# Designing an antibody against an archaeal Zn-ribbon protein

The target was an archaeal DUF2116 family Zn-ribbon domain-containing protein: MNCEICGKSTDNYICDRCNRIMKKVIGEVGSDVWEKMDDCKYIYPMIRRVAEGDLRTQDVVNSILKGEID

Starting antibody Fv, with heavy (HC) and light (LC) chains each numbered sequentially: VH: EVQLVESGGGLVKPGGSLRLSCAASGFPFEFFATHWVRQTPEKRLEWVATILVDGSKTYFPDSVKGRFTISRDNAKNSLYLQMNSLRAEDTAVYYCARKIRPALLESPDGMKVWGQGTTVTVSS VL: DIVMTQTPLSLSVTPGQPASISCKSSQRLERRNGKSYLNWYLQKPGQSPQLLIYYGSNRASGVPDRFSGSGSGTDFTLKISRVEAEDVGVYYCMQDLDLRLTFGGGTKVEIK

A model of the two together, with the target as the first chain:
Amino acid sequence: MNCEICGKSTDNYICDRCNRIMKKVIGEVGSDVWEKMDDCKYIYPMIRRVAEGDLRTQDVVNSILKGEID
Amino acid sequence: EVQLVESGGGLVKPGGSLRLSCAASGFPFEFFATHWVRQTPEKRLEWVATILVDGSKTYFPDSVKGRFTISRDNAKNSLYLQMNSLRAEDTAVYYCARKIRPALLESPDGMKVWGQGTTVTVSS
Amino acid sequence: DIVMTQTPLSLSVTPGQPASISCKSSQRLERRNGKSYLNWYLQKPGQSPQLLIYYGSNRASGVPDRFSGSGSGTDFTLKISRVEAEDVGVYYCMQDLDLRLTFGGGTKVEIK
Repeated sequence: MNCEICGKSTDNYICDRCNRIMKKVIGEVGSDVWEKMDDCKYIYPMIRRVAEGDLRTQDVVNSILKGEID
Repeated sequence: EVQLVESGGGLVKPGGSLRLSCAASGFPFEFFATHWVRQTPEKRLEWVATILVDGSKTYFPDSVKGRFTISRDNAKNSLYLQMNSLRAEDTAVYYCARKIRPALLESPDGMKVWGQGTTVTVSS
Repeated sequence: DIVMTQTPLSLSVTPGQPASISCKSSQRLERRNGKSYLNWYLQKPGQSPQLLIYYGSNRASGVPDRFSGSGSGTDFTLKISRVEAEDVGVYYCMQDLDLRLTFGGGTKVEIK
């Protein structure tokens, strides 16, 4: 099957690399912030760009903290 | 195919203990807060416990607080409920459930947020 | 905790006729994002509950368009425009505004 974030072939819904990036993002923003992000699919393009080397994980974290808390 | 499979139910005497397990597959379990919900013989649905994605916070209603604990193992895609000091009113079908996250649930199979349940009977 | 009051307790509906179920909450179910954290479930005989409606009015994927949710604040309604035999079961509203879930008492829908 293909990773829902980056499209690469994988045995899981999310490949290991995208999963590690997602876990780091969740850890940095905190689980309370993560729970408020009910509609989180919009960050997948940013996670893909981190996986491709175009962004850093911190750029995604900063975007979340600036824009996604009510 | 999203799956949540509960196990560990059974018959126990009042004051006894049981440990329930929930095995999750077909979705990224570690991205979802998870719950235990029970359905009484009268068909009422009652929330029992919640645990955040990293296990950092847990929540319980007063009816079970201090008697039940919830834990998760993200490496094993598993959720647990430890039930102590069981009472007759704890008799129910126990479901594990994942938090509703609509963006991650757009496929028809992704709308499955509950397991099939495991039955706990507390009687003398 | 937020109390969810669901009416009626049961409905007996002639096939092809509409049905309407009410759910009222003791507190408003909206966050600042404007979304109502009110969900509707159907539990068919012998099955676990399945999600029909989220955010008060959004149909879950694969749910027929004869199901519609409406309402805001504390008053919510589920409508079935034409009840079919497969719609038989118990319907529950549920709020997930915070991490402490509460459910309506359920509405049994059956075909007469």

All structures and binding effects here are model predictions, and experiments might show something different.

1. The first trial combined HC Pro28→Trp and Ala103→Gln. The proline had grazed target Ile14, while the alanine rested against target Asp39 and Lys41. The variant was predicted to bind less tightly than the starting design. It had no reliable pose, leaving the cause unclear.

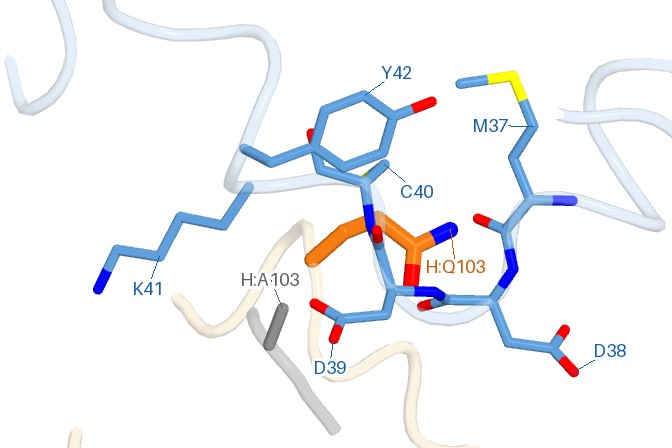
HC Ala103→Gln overlaid on the earlier pose near target Asp39 and Lys41, with the old side chain gray, the new one orange and target residues blue. Only one of the repeated predictions is pictured each time, with dashes for its possible hydrogen bonds; the discussion ignores those that don't recur across predictions.

2. Next came HC Val53→Leu and Pro108→Arg with LC Asn33→Asp and Asp96→Asn. The valine had sat against target Ser31 and Trp34, and the asparagine had brushed target Asp70. Following these mutations, predicted binding was far weaker, with no dependable structure to show why.

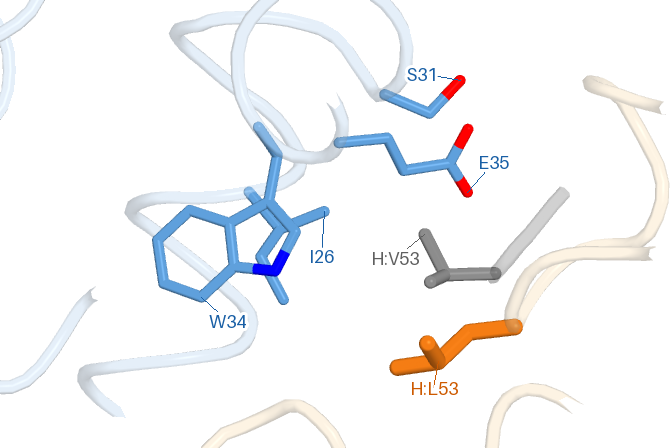
HC Val53→Leu beside target Ile26, Ser31, Trp34 and Glu35.

3. HC Leu52→Tyr and Ala103→Met changed residues lying against target Ser31 and Glu35, and Asp39 and Lys41, respectively. When they were introduced, the modelled complex was tighter, and this became the current lead. The tyrosine kept the leucine's contacts and hydrogen-bonded to target Asp32, while the HC Val53 backbone gained a bond to target Glu35. The methionine made only glancing contact, so tyrosine's hydroxyl seemed the likelier contributor, though neither mutation was tested alone.

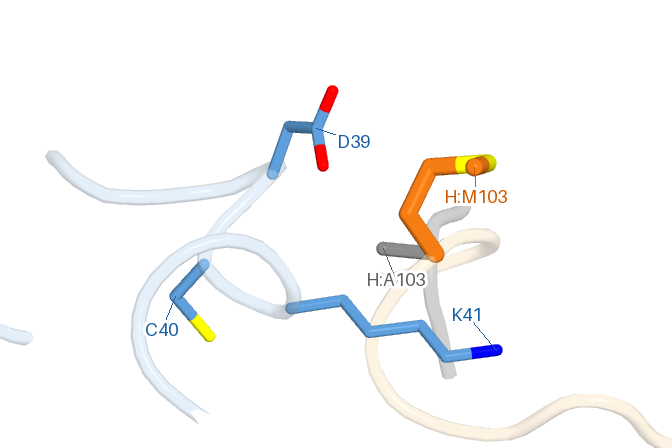
HC Ala103→Met beside target Asp39, Cys40 and Lys41.

4. This trial made HC Val53→Asn and Leu104→Tyr with LC Arg31→His and Leu99→His. The HC pair had contacted target Trp34, Glu35, Cys40 and Tyr44, and the LC leucine also touched that glutamate. The variant was predicted to bind far less tightly than the current lead. It could not be placed reliably, so no culprit emerged.

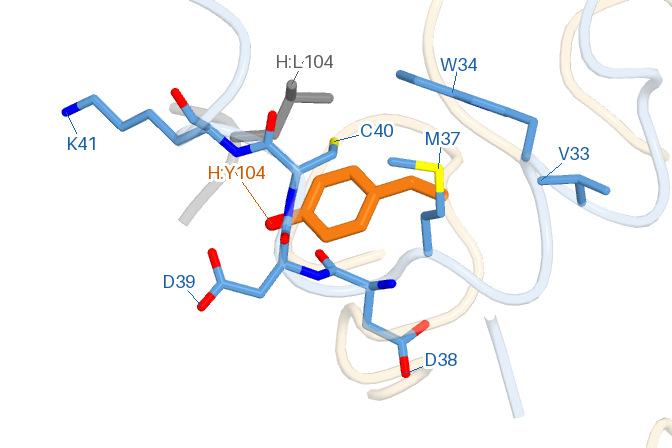
HC Leu104→Tyr overlaid on the earlier pose near target Trp34, Met37 and Cys40.

5. HC Phe27→Pro altered a residue without steady contacts, and HC Tyr52→Phe removed the hydroxyl bonded to target Asp32. Afterward, computed binding was far weaker and the pose uncertain. The starting design had managed without that hydroxyl, so proline may also have distorted CDR-H1.

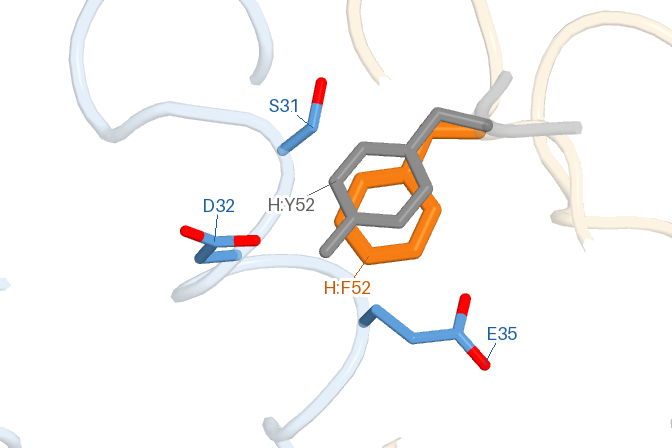
HC Tyr52→Phe beside target Ser31, Asp32 and Glu35.

6. HC Asp54→Asn changed a hydrogen-bond partner of target Ser31, and LC Arg32→Lys a residue skimming target Asp70. With both introduced, the predicted complex was weaker. The swaps were chemically modest, and no trustworthy pose explained their cost.

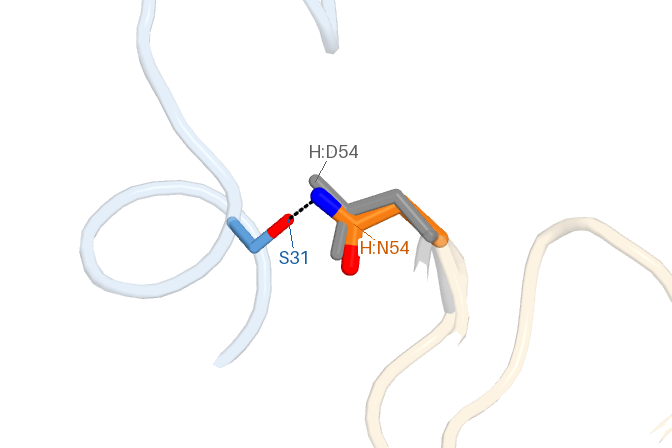
HC Asp54→Asn beside target Ser31.

7. HC Tyr52→Asn, Met103→Ala and Glu106→Pro came with LC Arg31→Glu. The main contacts involved were the tyrosine's with target Ser31, Asp32 and Glu35, and the HC glutamate's salt bridge to target Lys41. The variant was predicted to bind far less tightly. Its pose was unresolved, but removing both ring and bridge plausibly contributed.

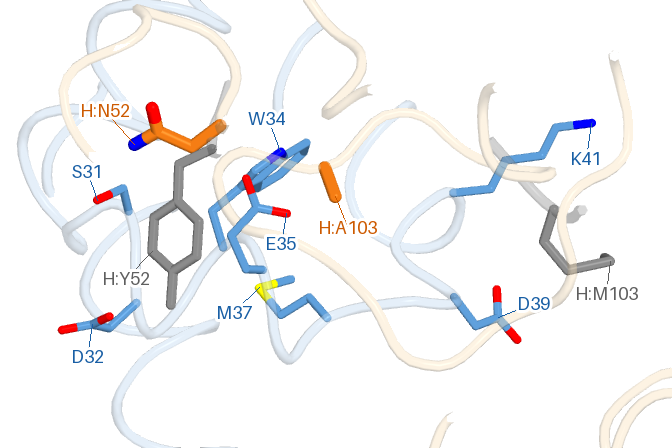
HC Tyr52→Asn and Met103→Ala overlaid on the earlier pose near target Asp32, Glu35, Asp39 and Lys41.

8. HC Val53→His was paired with HC Pro102→Thr. The valine had touched target Trp34 and bonded through its backbone to target Glu35, whereas the proline had no steady partner. Following these mutations, predicted binding was far stronger, making this the current lead. Histidine kept those contacts, reached target Ile26 and Ser31, and added a side-chain hydrogen bond to target Glu35. Threonine bonded to target Asp39 and, backbone to backbone, to target Asp38. Hydrogen-bond donors probably suited this acidic surface, outweighing a lost bond between HC Ser56 and target Ser31.

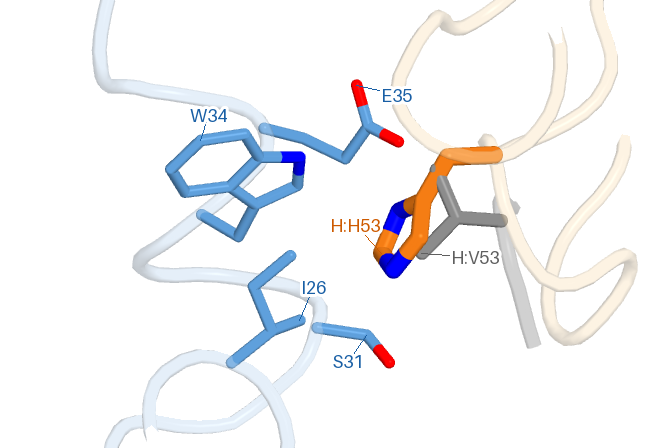
HC Val53→His among target Ile26, Ser31, Trp34 and Glu35.

9. HC Tyr52→Asp, His53→Pro and Met103→Ala were combined with LC Arg31→Glu. The two rings had covered the target helix around Glu35, the methionine now lay against target Cys40 and Tyr44, and the arginine bonded to the target Lys36 backbone. When these went in, the modelled complex was far weaker, with no settled pose. Lost packing and new negative charges near an acidic surface were both plausible causes.

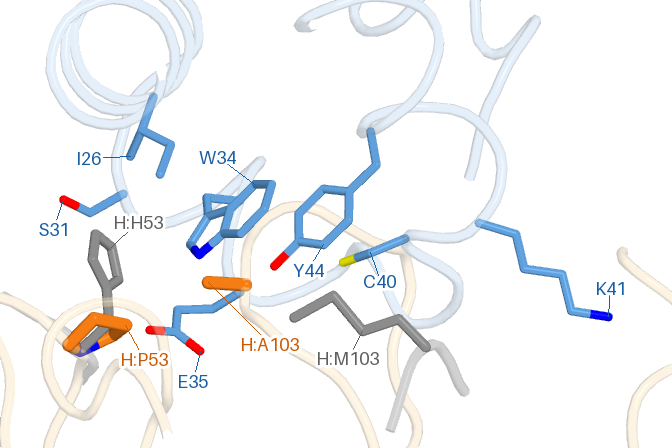
HC His53→Pro and Met103→Ala overlaid on the earlier pose near target Trp34, Glu35, Cys40 and Tyr44.

10. HC Leu104→Phe and Gly110→Arg, with LC Arg32→Ser and Asp96→Thr, changed residues that had no steady contacts in the current lead. The variant was predicted to bind more tightly and took its place. HC Arg110 formed a salt bridge with target Glu4, the phenylalanine grazed the target, and the new LC residues stayed unengaged. Elsewhere, HC Pro28, Phe31 and Met103 gained contacts with target Glu4, Lys23 and Asp39, respectively. The new charge pair may have helped, but its effect was not isolated.

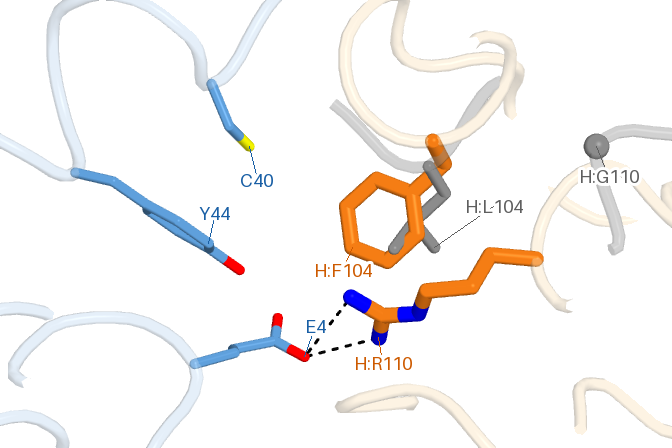
HC Leu104→Phe and Gly110→Arg near target Glu4, Cys40 and Tyr44.

11. HC Glu30→Asp shortened a side chain bonded to target Asn19 and Lys23, while HC Ala33→Arg lengthened one that just reached target Glu35. Following the pair, predicted binding was weaker. The arginine made a salt bridge with target Glu35, and the aspartate kept the bridge to target Lys23 but lost Asn19. HC Pro28, Phe31 and Arg101 also lost some packing, and together these losses probably outweighed the gain.

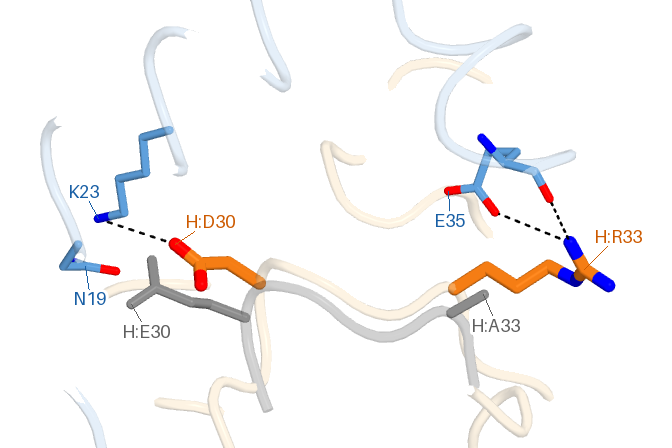
HC Glu30→Asp and Ala33→Arg near target Asn19, Lys23 and Glu35.

12. HC Asp54→His accompanied HC Arg101→Tyr. The aspartate had bonded to target Ser31, while the arginine lay against target Trp34 and Asp38 and bonded to the target Met37 backbone. When both were replaced, the computed complex was far weaker. Histidine preserved the serine bond. Tyrosine settled along target residues 37–40 without the tryptophan contact or backbone bond, suggesting that it could not do arginine's job.

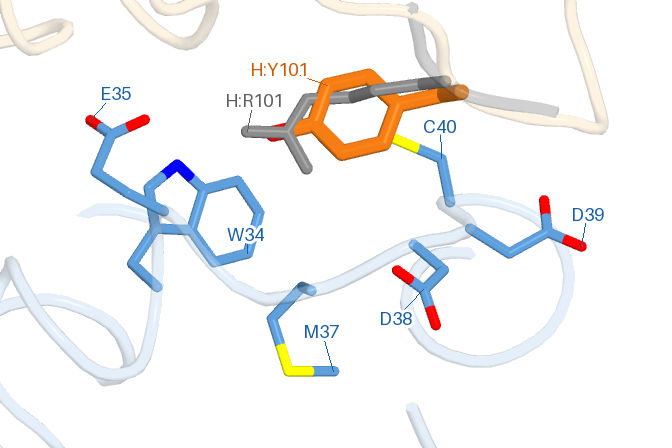
HC Arg101→Tyr beside target Trp34, Met37, Asp38, Asp39 and Cys40.

13. HC His53→Leu and Phe104→Leu were tried with LC Arg31→Glu and Asp98→Asn. The histidine had engaged target Ser31, Trp34 and Glu35, and the arginine the target Lys36 backbone; the others touched little or nothing. The variant was predicted to bind far less tightly. HC Leu53 still packed but could not make histidine's side-chain hydrogen bond, LC Glu31 made no steady contact, and HC Asp54 let go of target Ser31. Those polar losses may explain the drop.

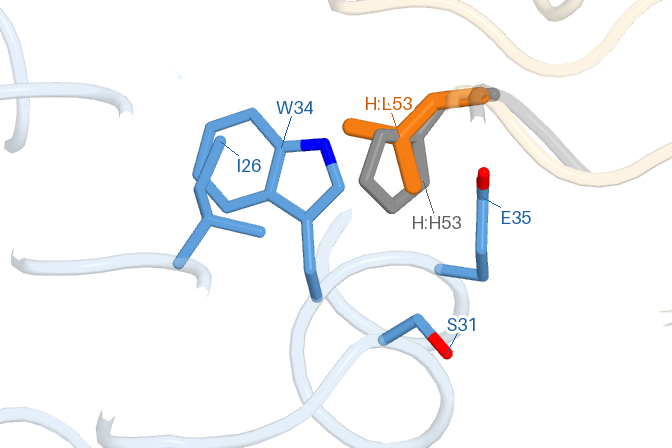
HC His53→Leu among target Ile26, Ser31, Trp34 and Glu35.

14. This trial made HC Phe27→Arg, Phe31→Leu, Tyr52→Trp and Thr102→Ser. HC Phe27 had skimmed target Tyr13, and HC Phe31 had nestled among target Ile14, Met22, Lys23 and Ile26. The tyrosine and threonine had bonded to target Asp32 and Asp38, respectively. Afterward, predicted binding was far weaker. With no reliable pose, a poorer fit to the hydrophobic patch was only one possibility.

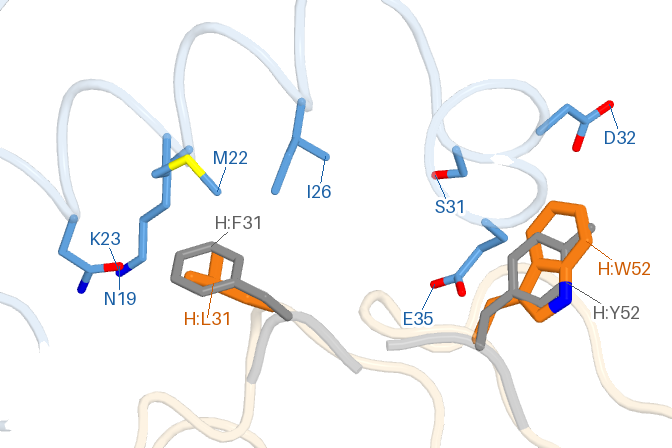
HC Phe31→Leu and Tyr52→Trp near target Met22, Ile26, Asp32 and Glu35.

15. HC Glu30→Gln, Thr102→Pro and Met103→Ile were joined by LC Glu30→Leu. The HC glutamate had held target Asn19 and Lys23, the CDR-H3 pair had lined target residues 38–41 and Tyr44, and the LC glutamate had no steady partner. With these introduced, the modelled complex was weaker. Neutral glutamine lost the salt bridge to target Lys23, and proline, lacking a backbone NH, lost the bond to target Asp38. Both HC Ile103 and Glu106 lost their hold on target Lys41. Any of these could have contributed.

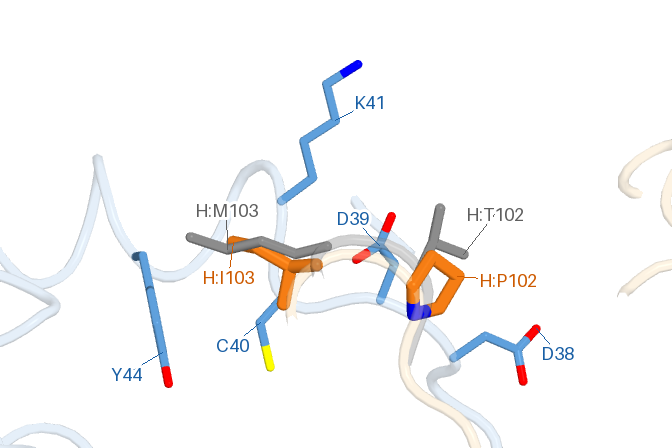
HC Met103→Ile and Thr102→Pro near target Asp38, Asp39, Lys41 and Tyr44.

16. HC Phe27→Pro, Ser56→Gly and Phe104→Arg came with LC Tyr55→Arg. The HC residues had made only light contact, whereas the tyrosine both leaned on and hydrogen-bonded to target Asp38. The variant was predicted to bind far less tightly. LC Arg55 formed salt bridges with target Asp38 and Asp39, but the pose shifted, and HC His53 and Lys99 lost contacts with target Ser31 and the Glu35 backbone, respectively. The rearrangement may have cost more than the bridges supplied.

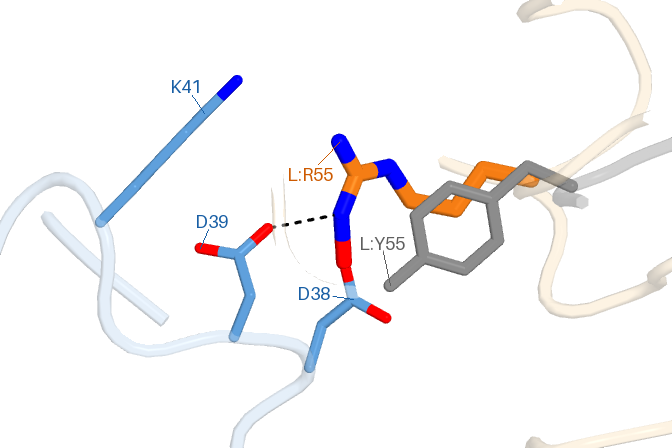
LC Tyr55→Arg near target Asp38, Asp39 and Lys41.

The best design overall carried the mutations of trials 3, 8 and 10, and was predicted to bind far more tightly than the start: VH: EVQLVESGGGLVKPGGSLRLSCAASGFPFEFFATHWVRQTPEKRLEWVATIYHDGSKTYFPDSVKGRFTISRDNAKNSLYLQMNSLRAEDTAVYYCARKIRTMFLESPDRMKVWGQGTTVTVSS VL: DIVMTQTPLSLSVTPGQPASISCKSSQRLERSNGKSYLNWYLQKPGQSPQLLIYYGSNRASGVPDRFSGSGSGTDFTLKISRVEAEDVGVYYCMQTLDLRLTFGGGTKVEIK

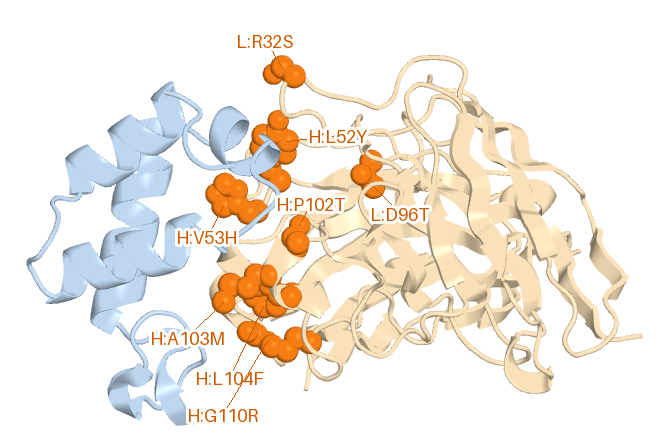
The final complex, with the target pale blue, the binder pale orange and side chains that differ from the start as orange spheres.

The predictions favored aromatic packing and hydrogen bonding on the target's helices. HC Phe31 covered the hydrophobic patch around target Met22 and Ile26, while the polar rings of HC Tyr52 and His53 bonded to target Asp32 and Glu35. A long acidic side chain at HC 30 reached both target Asn19 and Lys23.

Along the target's acidic loop, they favored hydrogen-bond donors: HC Lys99, Arg101 and Thr102, with LC Tyr37 and Tyr55. HC Met103 supplied flexible hydrophobic packing, and HC Glu106 and Arg110 matched the charges of target Lys41 and Glu4.

Because mutations always came in groups, the warnings are tentative. The predictions argued against combinations that put new prolines in the HC loops, made LC 31 acidic, or replaced HC Phe31, Tyr52, His53 or Arg101. They favored an extra salt bridge only when the existing packing and hydrogen bonds survived alongside it.